A protein surface that mixes charged and nonpolar groups poses a problem of balance: a binder must shield the greasy patches from water without leaving a buried charge unpartnered. One such surface lies on TsaB, the dimerization subunit of the tRNA threonylcarbamoyltransferase complex, here from a Saprospiraceae bacterium.

Target sequence: MSFLNPQTTSQPPILAIETATEYCSMALCNKDGIWFSKEELKADPVRVLSGWLDRLAAEADLGIADLKAIAVSIGPGSFTGLRAGISFAKGLSYGLDIPILGISSLEGIALGMRMNNADFDYYLPMIDARREEVYMAVYDREGKILKRAFSHDFSLTGEIADLESGAKLALGGSGAAKTVTFLKNYESTLSEIVSHASFIGIIGKKRYETKIWDDRSTLAPDYIKEPNITTAKVKKYQT

Starting minibinder, 74 residues: DDDYVSRSEVDRFLKDLDFDKLDFDPSYEELVSEFLKAFKKFNGDDDGDPDDYKIPRSLFLRFVLFFFARFAQQ

The site is largely helical, with the target's Arg83 and Lys90 set among small residues (Ser87, Gly91, Gly95) and aromatic ones (Phe88, Tyr94). The binder meets it mainly through its first and third helices. All structures here are computed, and every verdict on binding is a prediction from a modeled interface, not a measurement. Each mutant is built on and compared with the baseline, the best design up to that point.

## Mutant 1

With V5F+L17Q, the binder is predicted to be far looser than the baseline. Binder Val5 only grazes the target's Tyr94, while Leu17 rests against its Ser87. One swap adds bulk and the other makes a nonpolar contact polar, but the mutant cannot be placed reliably, so their effects stay unresolved.

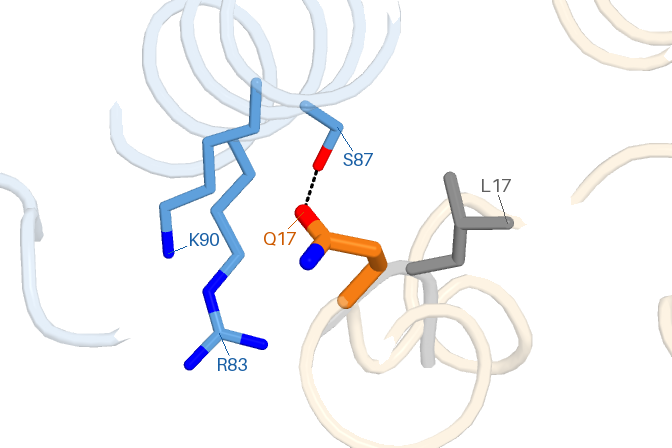
L17Q beside target Arg83, Ser87 and Lys90, with the old side chain gray, the new one orange and target residues blue. Throughout, dashed lines are the polar contacts of just the one model drawn; a bond that most other predictions lack is treated as absent in the text.

## Mutant 2

Given F13M+F68R, the mutant is expected to fall far short of the baseline. Binder Phe13 covers the target's Lys90 and Gly91, and Phe68 covers its Ser87 and Phe88. No dependable complex emerges without the two rings. Burying arginine's charge beside a phenylalanine could be costly, though either swap may be responsible.

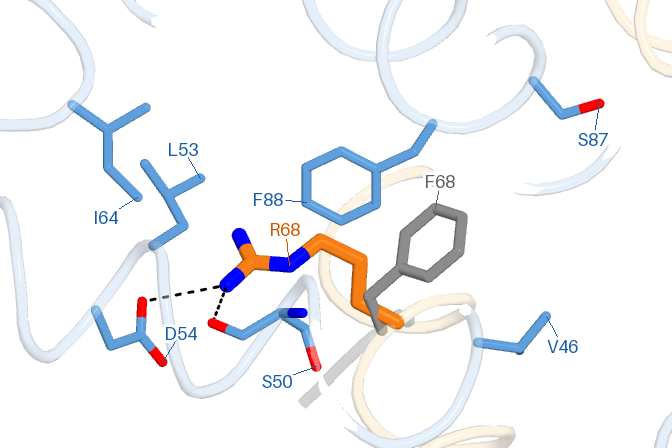
F68R amid target Val46, Ser50, Ile64, Ser87 and Phe88.

## Mutant 3

Carrying D16E+F60Y+F68Y, the binder is predicted to interact much more weakly than the baseline. Its Asp16 forms a salt bridge with target Lys90, while Phe60 and Phe68 lie against target Tyr94 and Phe88, respectively. The swaps only lengthen an acid and add hydroxyls to the rings, yet the binding mode becomes uncertain and no single cause stands out.

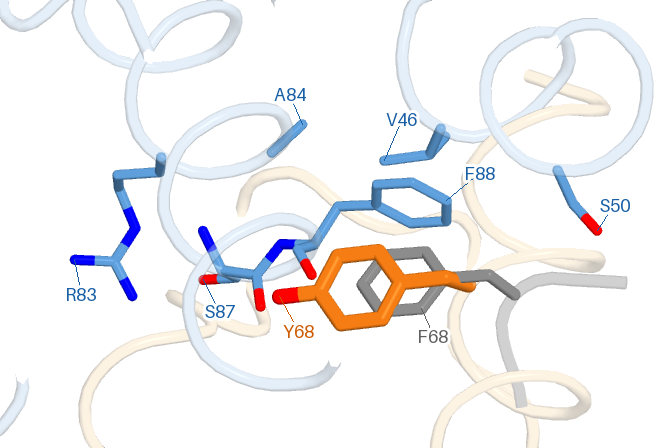
F68Y laid onto the earlier design's pose, near target Val46, Ala84, Ser87 and Phe88.

## Mutant 4

R12D+L22M is a predicted improvement. Binder Arg12 leans on target Ser217, whereas Asp12 settles against target Lys90 and Tyr94, making a salt bridge with the first and a hydrogen bond with the second. An acid plausibly suits this basic neighborhood better. Met22 brushes target Val46 where Leu22 has no steady contact, so it may also contribute. Both swaps enter the baseline.

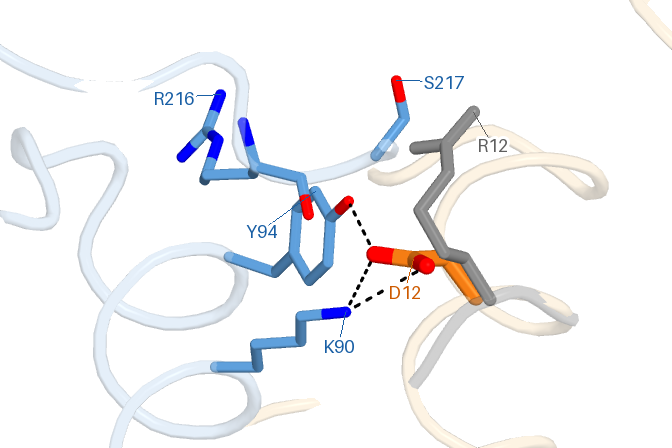
R12D with target Lys90, Tyr94, Arg216 and Ser217, the old binder laid onto the new pose.

## Mutant 5

E9Y+L61Y is expected to leave the complex about as stable as before. Binder Tyr9 keeps Glu9's contact with target Tyr94 but gives up its salt bridge to Arg216. Tyr61 stays on target Leu96 and trades Gly95 for Ile64 and Leu92. The binder shifts, and its Asp12 loses its polar bonds. New nonpolar contact may offset these losses, and the baseline stands.

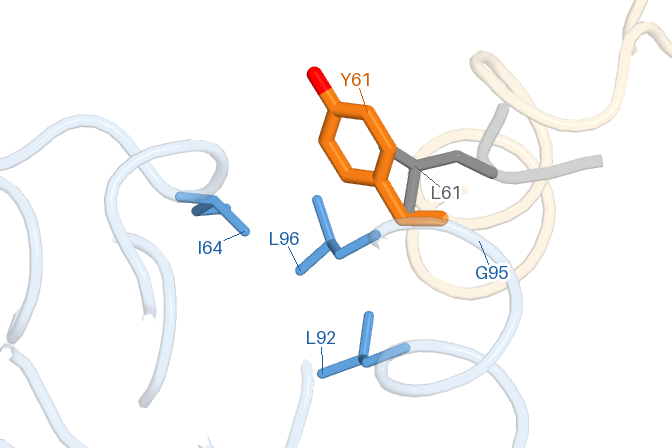
L61Y among target Ile64, Leu92, Gly95 and Leu96.

## Mutant 6

With D16M+E29L, the binder is predicted to be tighter than the baseline. Binder Asp16 touches target Ser87 and pairs with Lys90. Met16 gives up the salt bridge but spreads across target Arg83, Ile86, Ser87, Lys90, Ala220 and Pro221, while its backbone hydrogen-bonds to Arg83. A long, flexible, nonpolar chain appears to fill this recess well. Position 29 makes no steady contact before or after, although an indirect effect is possible. Both swaps are kept.

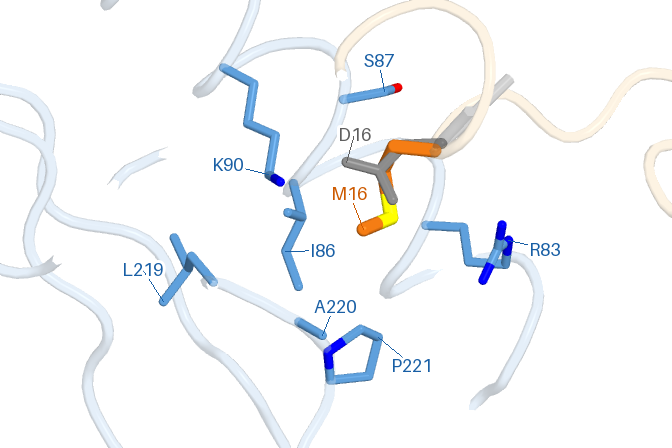
D16M with target Arg83, Ile86, Ser87, Lys90, Ala220 and Pro221.

## Mutant 7

Given E9R+F68L, the mutant is expected to bind far less well than the baseline. Binder Glu9 pairs with target Arg216, so arginine would bring like charges together. Leucine at position 68 stays nonpolar but lacks the ring that meets target Phe88. The modeled complex is too uncertain to test either explanation.

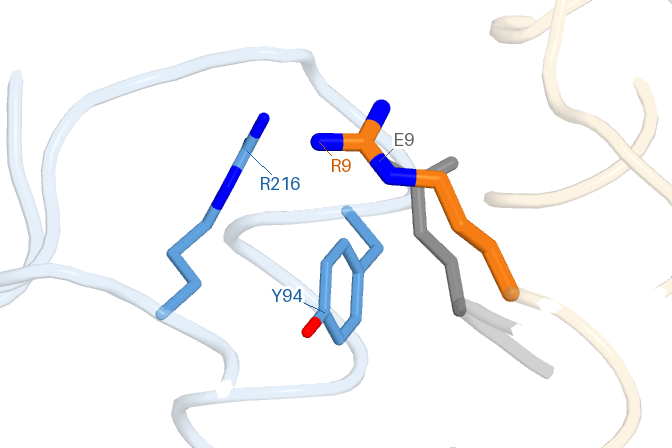
E9R laid onto the earlier design's pose, beside target Tyr94 and Arg216.

## Mutant 8

Carrying F60L+L61V, the binder forms a weaker predicted interaction than the baseline. Its Leu60 retains target Tyr94 but loses the Gly91 contact of Phe60, while Val61, like Leu61, touches target Gly95 and Leu96. The binder moves, and its Glu9 parts from target Tyr94 and Arg216. The smaller side chains may support the third helix less well.

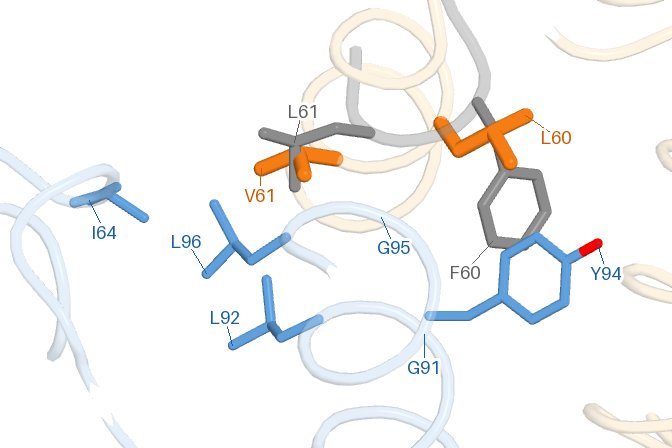
F60L+L61V against target Gly91, Leu92, Tyr94, Gly95 and Leu96.

## Mutant 9

R7K+F24W+F39V is predicted to improve binding. Binder Phe24 only skims target Val46, whereas the larger Trp24 sits firmly against it. Elsewhere, binder Phe60 gains target Gly95 and Phe68 gains Ser87. Positions 7 and 39 have no steady target contact in either form. The indole's added nonpolar surface is the most direct explanation, but it is not tested alone. All three swaps join the baseline.

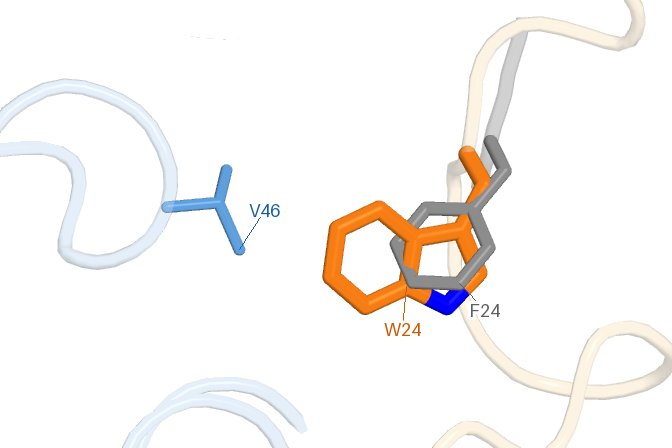
F24W beside target Val46, the old binder laid onto the new pose.

## Mutant 10

E9L+V64I+F68M is expected to weaken the complex greatly. Binder Glu9 loses the charge that pairs with target Arg216, Val64 grows where it faces target Gly91, and Phe68 loses the ring that covers target Ser87 and Phe88. Crowding at the glycine is conceivable, but there is no trustworthy arrangement to inspect.

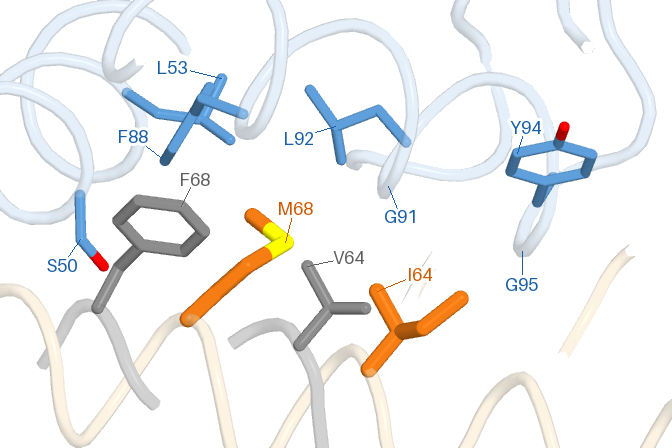
V64I+F68M near target Ser50, Phe88, Gly91 and Leu92.

## Mutant 11

With M16R+D20E, the binder is predicted to be much looser than the baseline. Of Met16's broad footprint, binder Arg16 keeps only target Ser87, and it brings a positive charge close to target Lys90. Lost packing and repulsion together could explain the drop. Neither acid at binder position 20 makes steady contact.

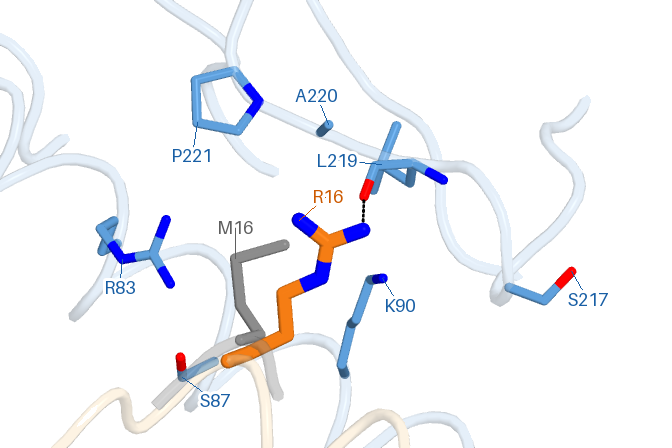
M16R with target Arg83, Ser87, Lys90, Ala220 and Pro221.

## Mutant 12

Given M16V+K21E+F60I, the mutant is expected to fall short of the baseline by a wide margin. Binder Val16 reaches only target Arg83 and Ser87, suggesting that nonpolar character needs length here. Ile60 loses target Gly91, and Glu21 exchanges Lys21's contact with target Phe79 for a salt bridge to Lys233. The binder shifts, its Glu9 and Asp12 lose polar bonds, and the new ion pair apparently cannot compensate.

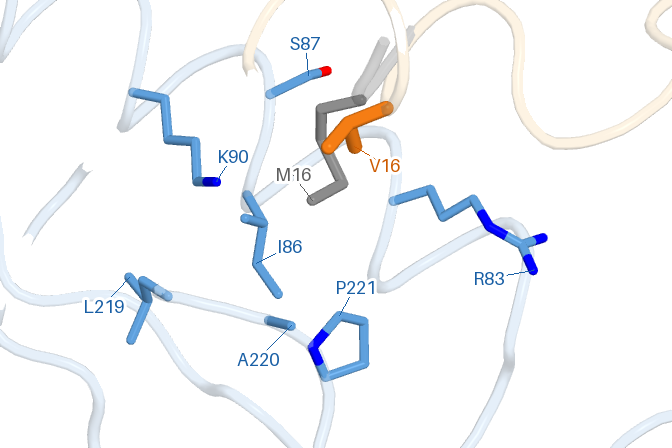
M16V with target Arg83, Ile86, Ser87, Lys90, Ala220 and Pro221.

## Mutant 13

Carrying M16Q+L59N, the binder is predicted to hold the target more weakly than the baseline. Its Gln16 touches target Ile86 and Ser87 but loses Arg83, Lys90, Ala220 and Pro221. Glutamine is about as long as methionine, so its polar tip may be the drawback. Binder position 59 has no steady contact, though asparagine could unsettle the third helix.

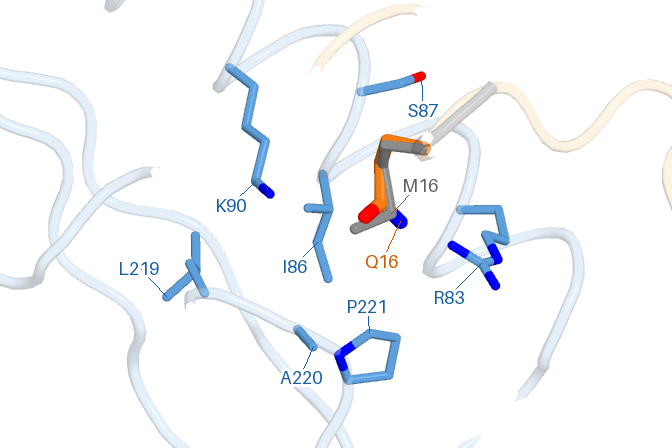
M16Q with target Arg83, Ile86, Ser87, Lys90, Ala220 and Pro221.

## Mutant 14

L61I+F68Y is predicted to impair binding. Binder Ile61 keeps Leu61's contacts with target Gly95 and Leu96 and adds Leu92. Tyr68 stays against target Phe88 and hydrogen-bonds to its backbone and to Ser87, replacing Phe68's simple packing at the serine. These contacts do not explain the decline. Stripping water from the hydroxyl may cost more than the bonds return, or isoleucine may suit the helix less.

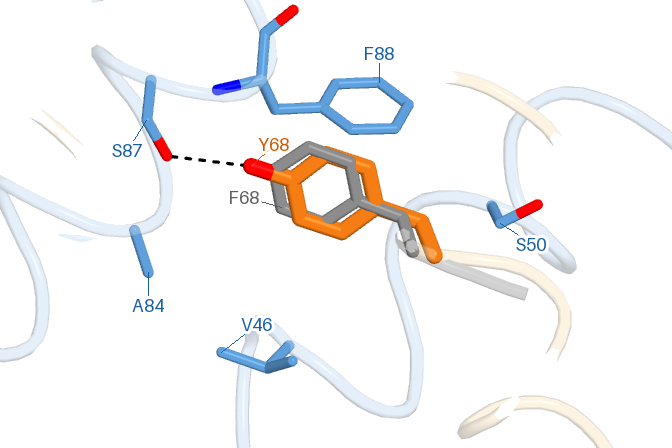
F68Y beside target Val46, Ser50, Ala84, Ser87 and Phe88.

## Mutant 15

E9R+D12I+F68Y is expected to weaken the complex severely. The swaps remove the binder's acids that pair with target Arg216 and Lys90, and again put a hydroxyl near target Ser87 and Phe88. No credible docking results. Since Tyr68 allows a defined complex in the previous mutant, the lost acids plausibly add to the damage.

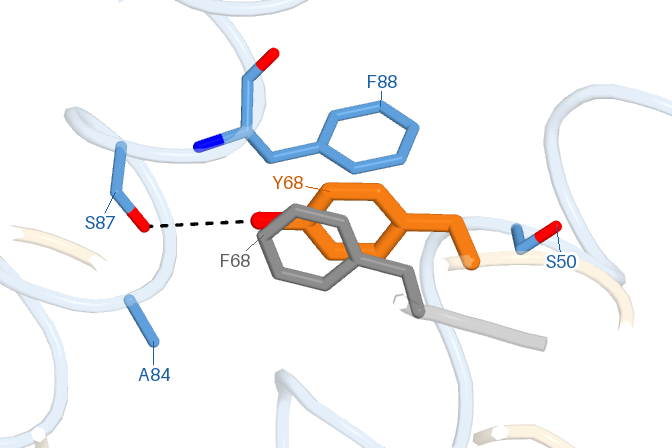
F68Y near target Ser50, Ala84, Ser87 and Phe88.

## Mutant 16

With F13Y+D20E+K21R, the binder is predicted to be looser than the baseline. Its Tyr13 keeps Phe13's contacts with target Ser87 and Gly91, adds Lys90 and hydrogen-bonds to the Ser87 backbone. Glu20, unlike Asp20, forms a salt bridge with target Arg83. However, Arg21 only grazes target Phe79, where Lys21 rests, while binder Glu9 loses its bridge to target Arg216 and Asp12 its packing against Lys90. The new polar bonds seem not to repay these disturbances.

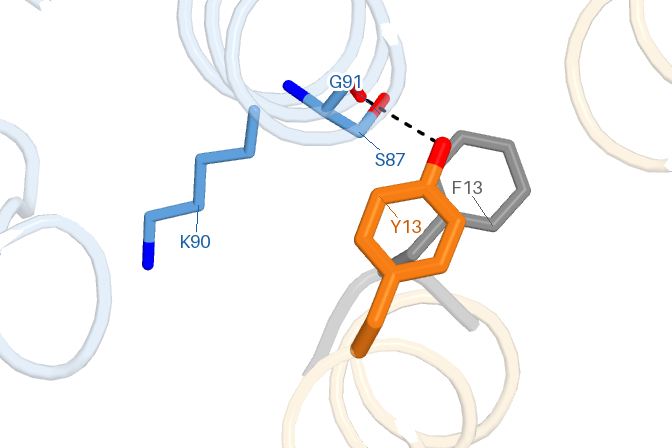
F13Y with target Ser87, Lys90 and Gly91.

## Mutant 17

Given R57M+F68I+Q74E, the mutant is expected to bind far more weakly than the baseline. Binder Arg57 lies along target Gly95 and Asp97 and donates a hydrogen bond to the Tyr94 backbone, which methionine's side chain cannot do. Isoleucine removes the ring facing target Phe88, while binder Gln74 has only slight contact with target Arg47 to lose. The mutant's placement is unreliable, leaving each swap's share unknown.

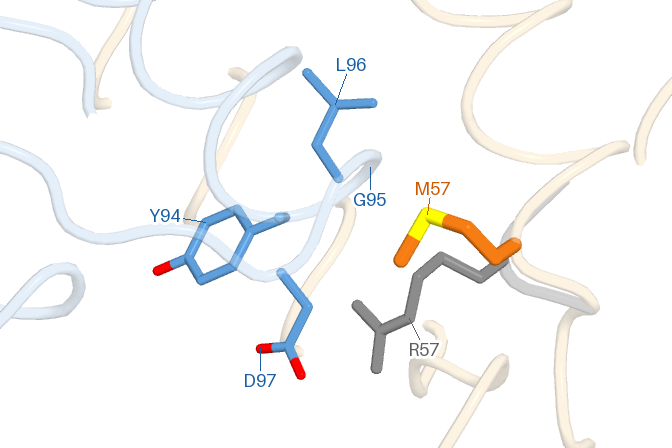
R57M laid onto the earlier design's pose, near target Tyr94, Gly95, Leu96 and Asp97.

## What this target wants

The best design is mutant 9, which carries R7K+R12D+D16M+L22M+F24W+E29L+F39V. It is predicted to bind far better than the starting design, with a confidently modeled interface.

Final sequence: DDDYVSKSEVDDFLKMLDFDKMDWDPSYLELVSEFLKAVKKFNGDDDGDPDDYKIPRSLFLRFVLFFFARFAQQ

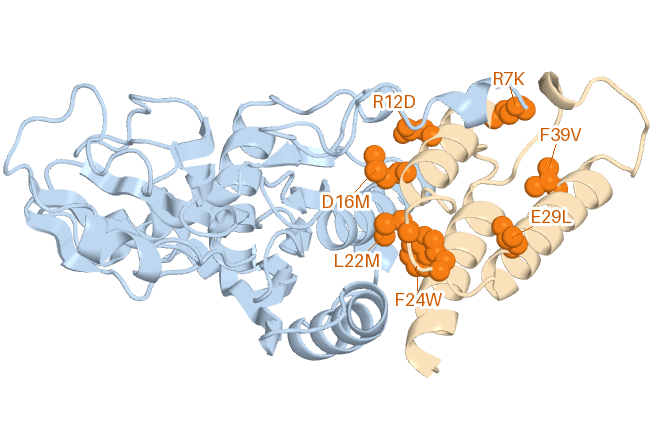
The final complex, with the target pale blue, the binder pale orange and side chains that differ from the start as orange spheres.

The predictions favor a nonpolar core with acids at its edge. Binder position 16 does best with methionine, long and nonpolar enough to reach target Ile86, Ala220 and Pro221. Binder Phe13, Phe60, Leu61 and Val64 cover the target's helix from Ser87 to Leu96, and Phe68 meets its Ser87 and Phe88. In the binder's loop, Met22 lies against target Thr80, Arg83 and Ala84, and the large ring of Trp24 against Val46.

Around this core, binder Glu9, Asp12 and Asp18 pair with target Arg216, Lys90 and Arg83, respectively, and binder Arg57 bonds to the target's Tyr94 backbone. Positions 9 and 61 show some latitude, since tyrosines at both give a predicted tie.

The predictions disfavor short, polar or positive replacements for binder Met16, aliphatic replacements for Phe60, and added positive charge facing target Lys90 or Arg216. Every mutant that replaces binder Phe68 fares worse, and extra hydrogen bonds from tyrosine at position 13 or 68 come with no predicted gain. Because swaps are always tested in groups, these preferences remain inferences, firmest at positions 16 and 68, where the pattern recurs.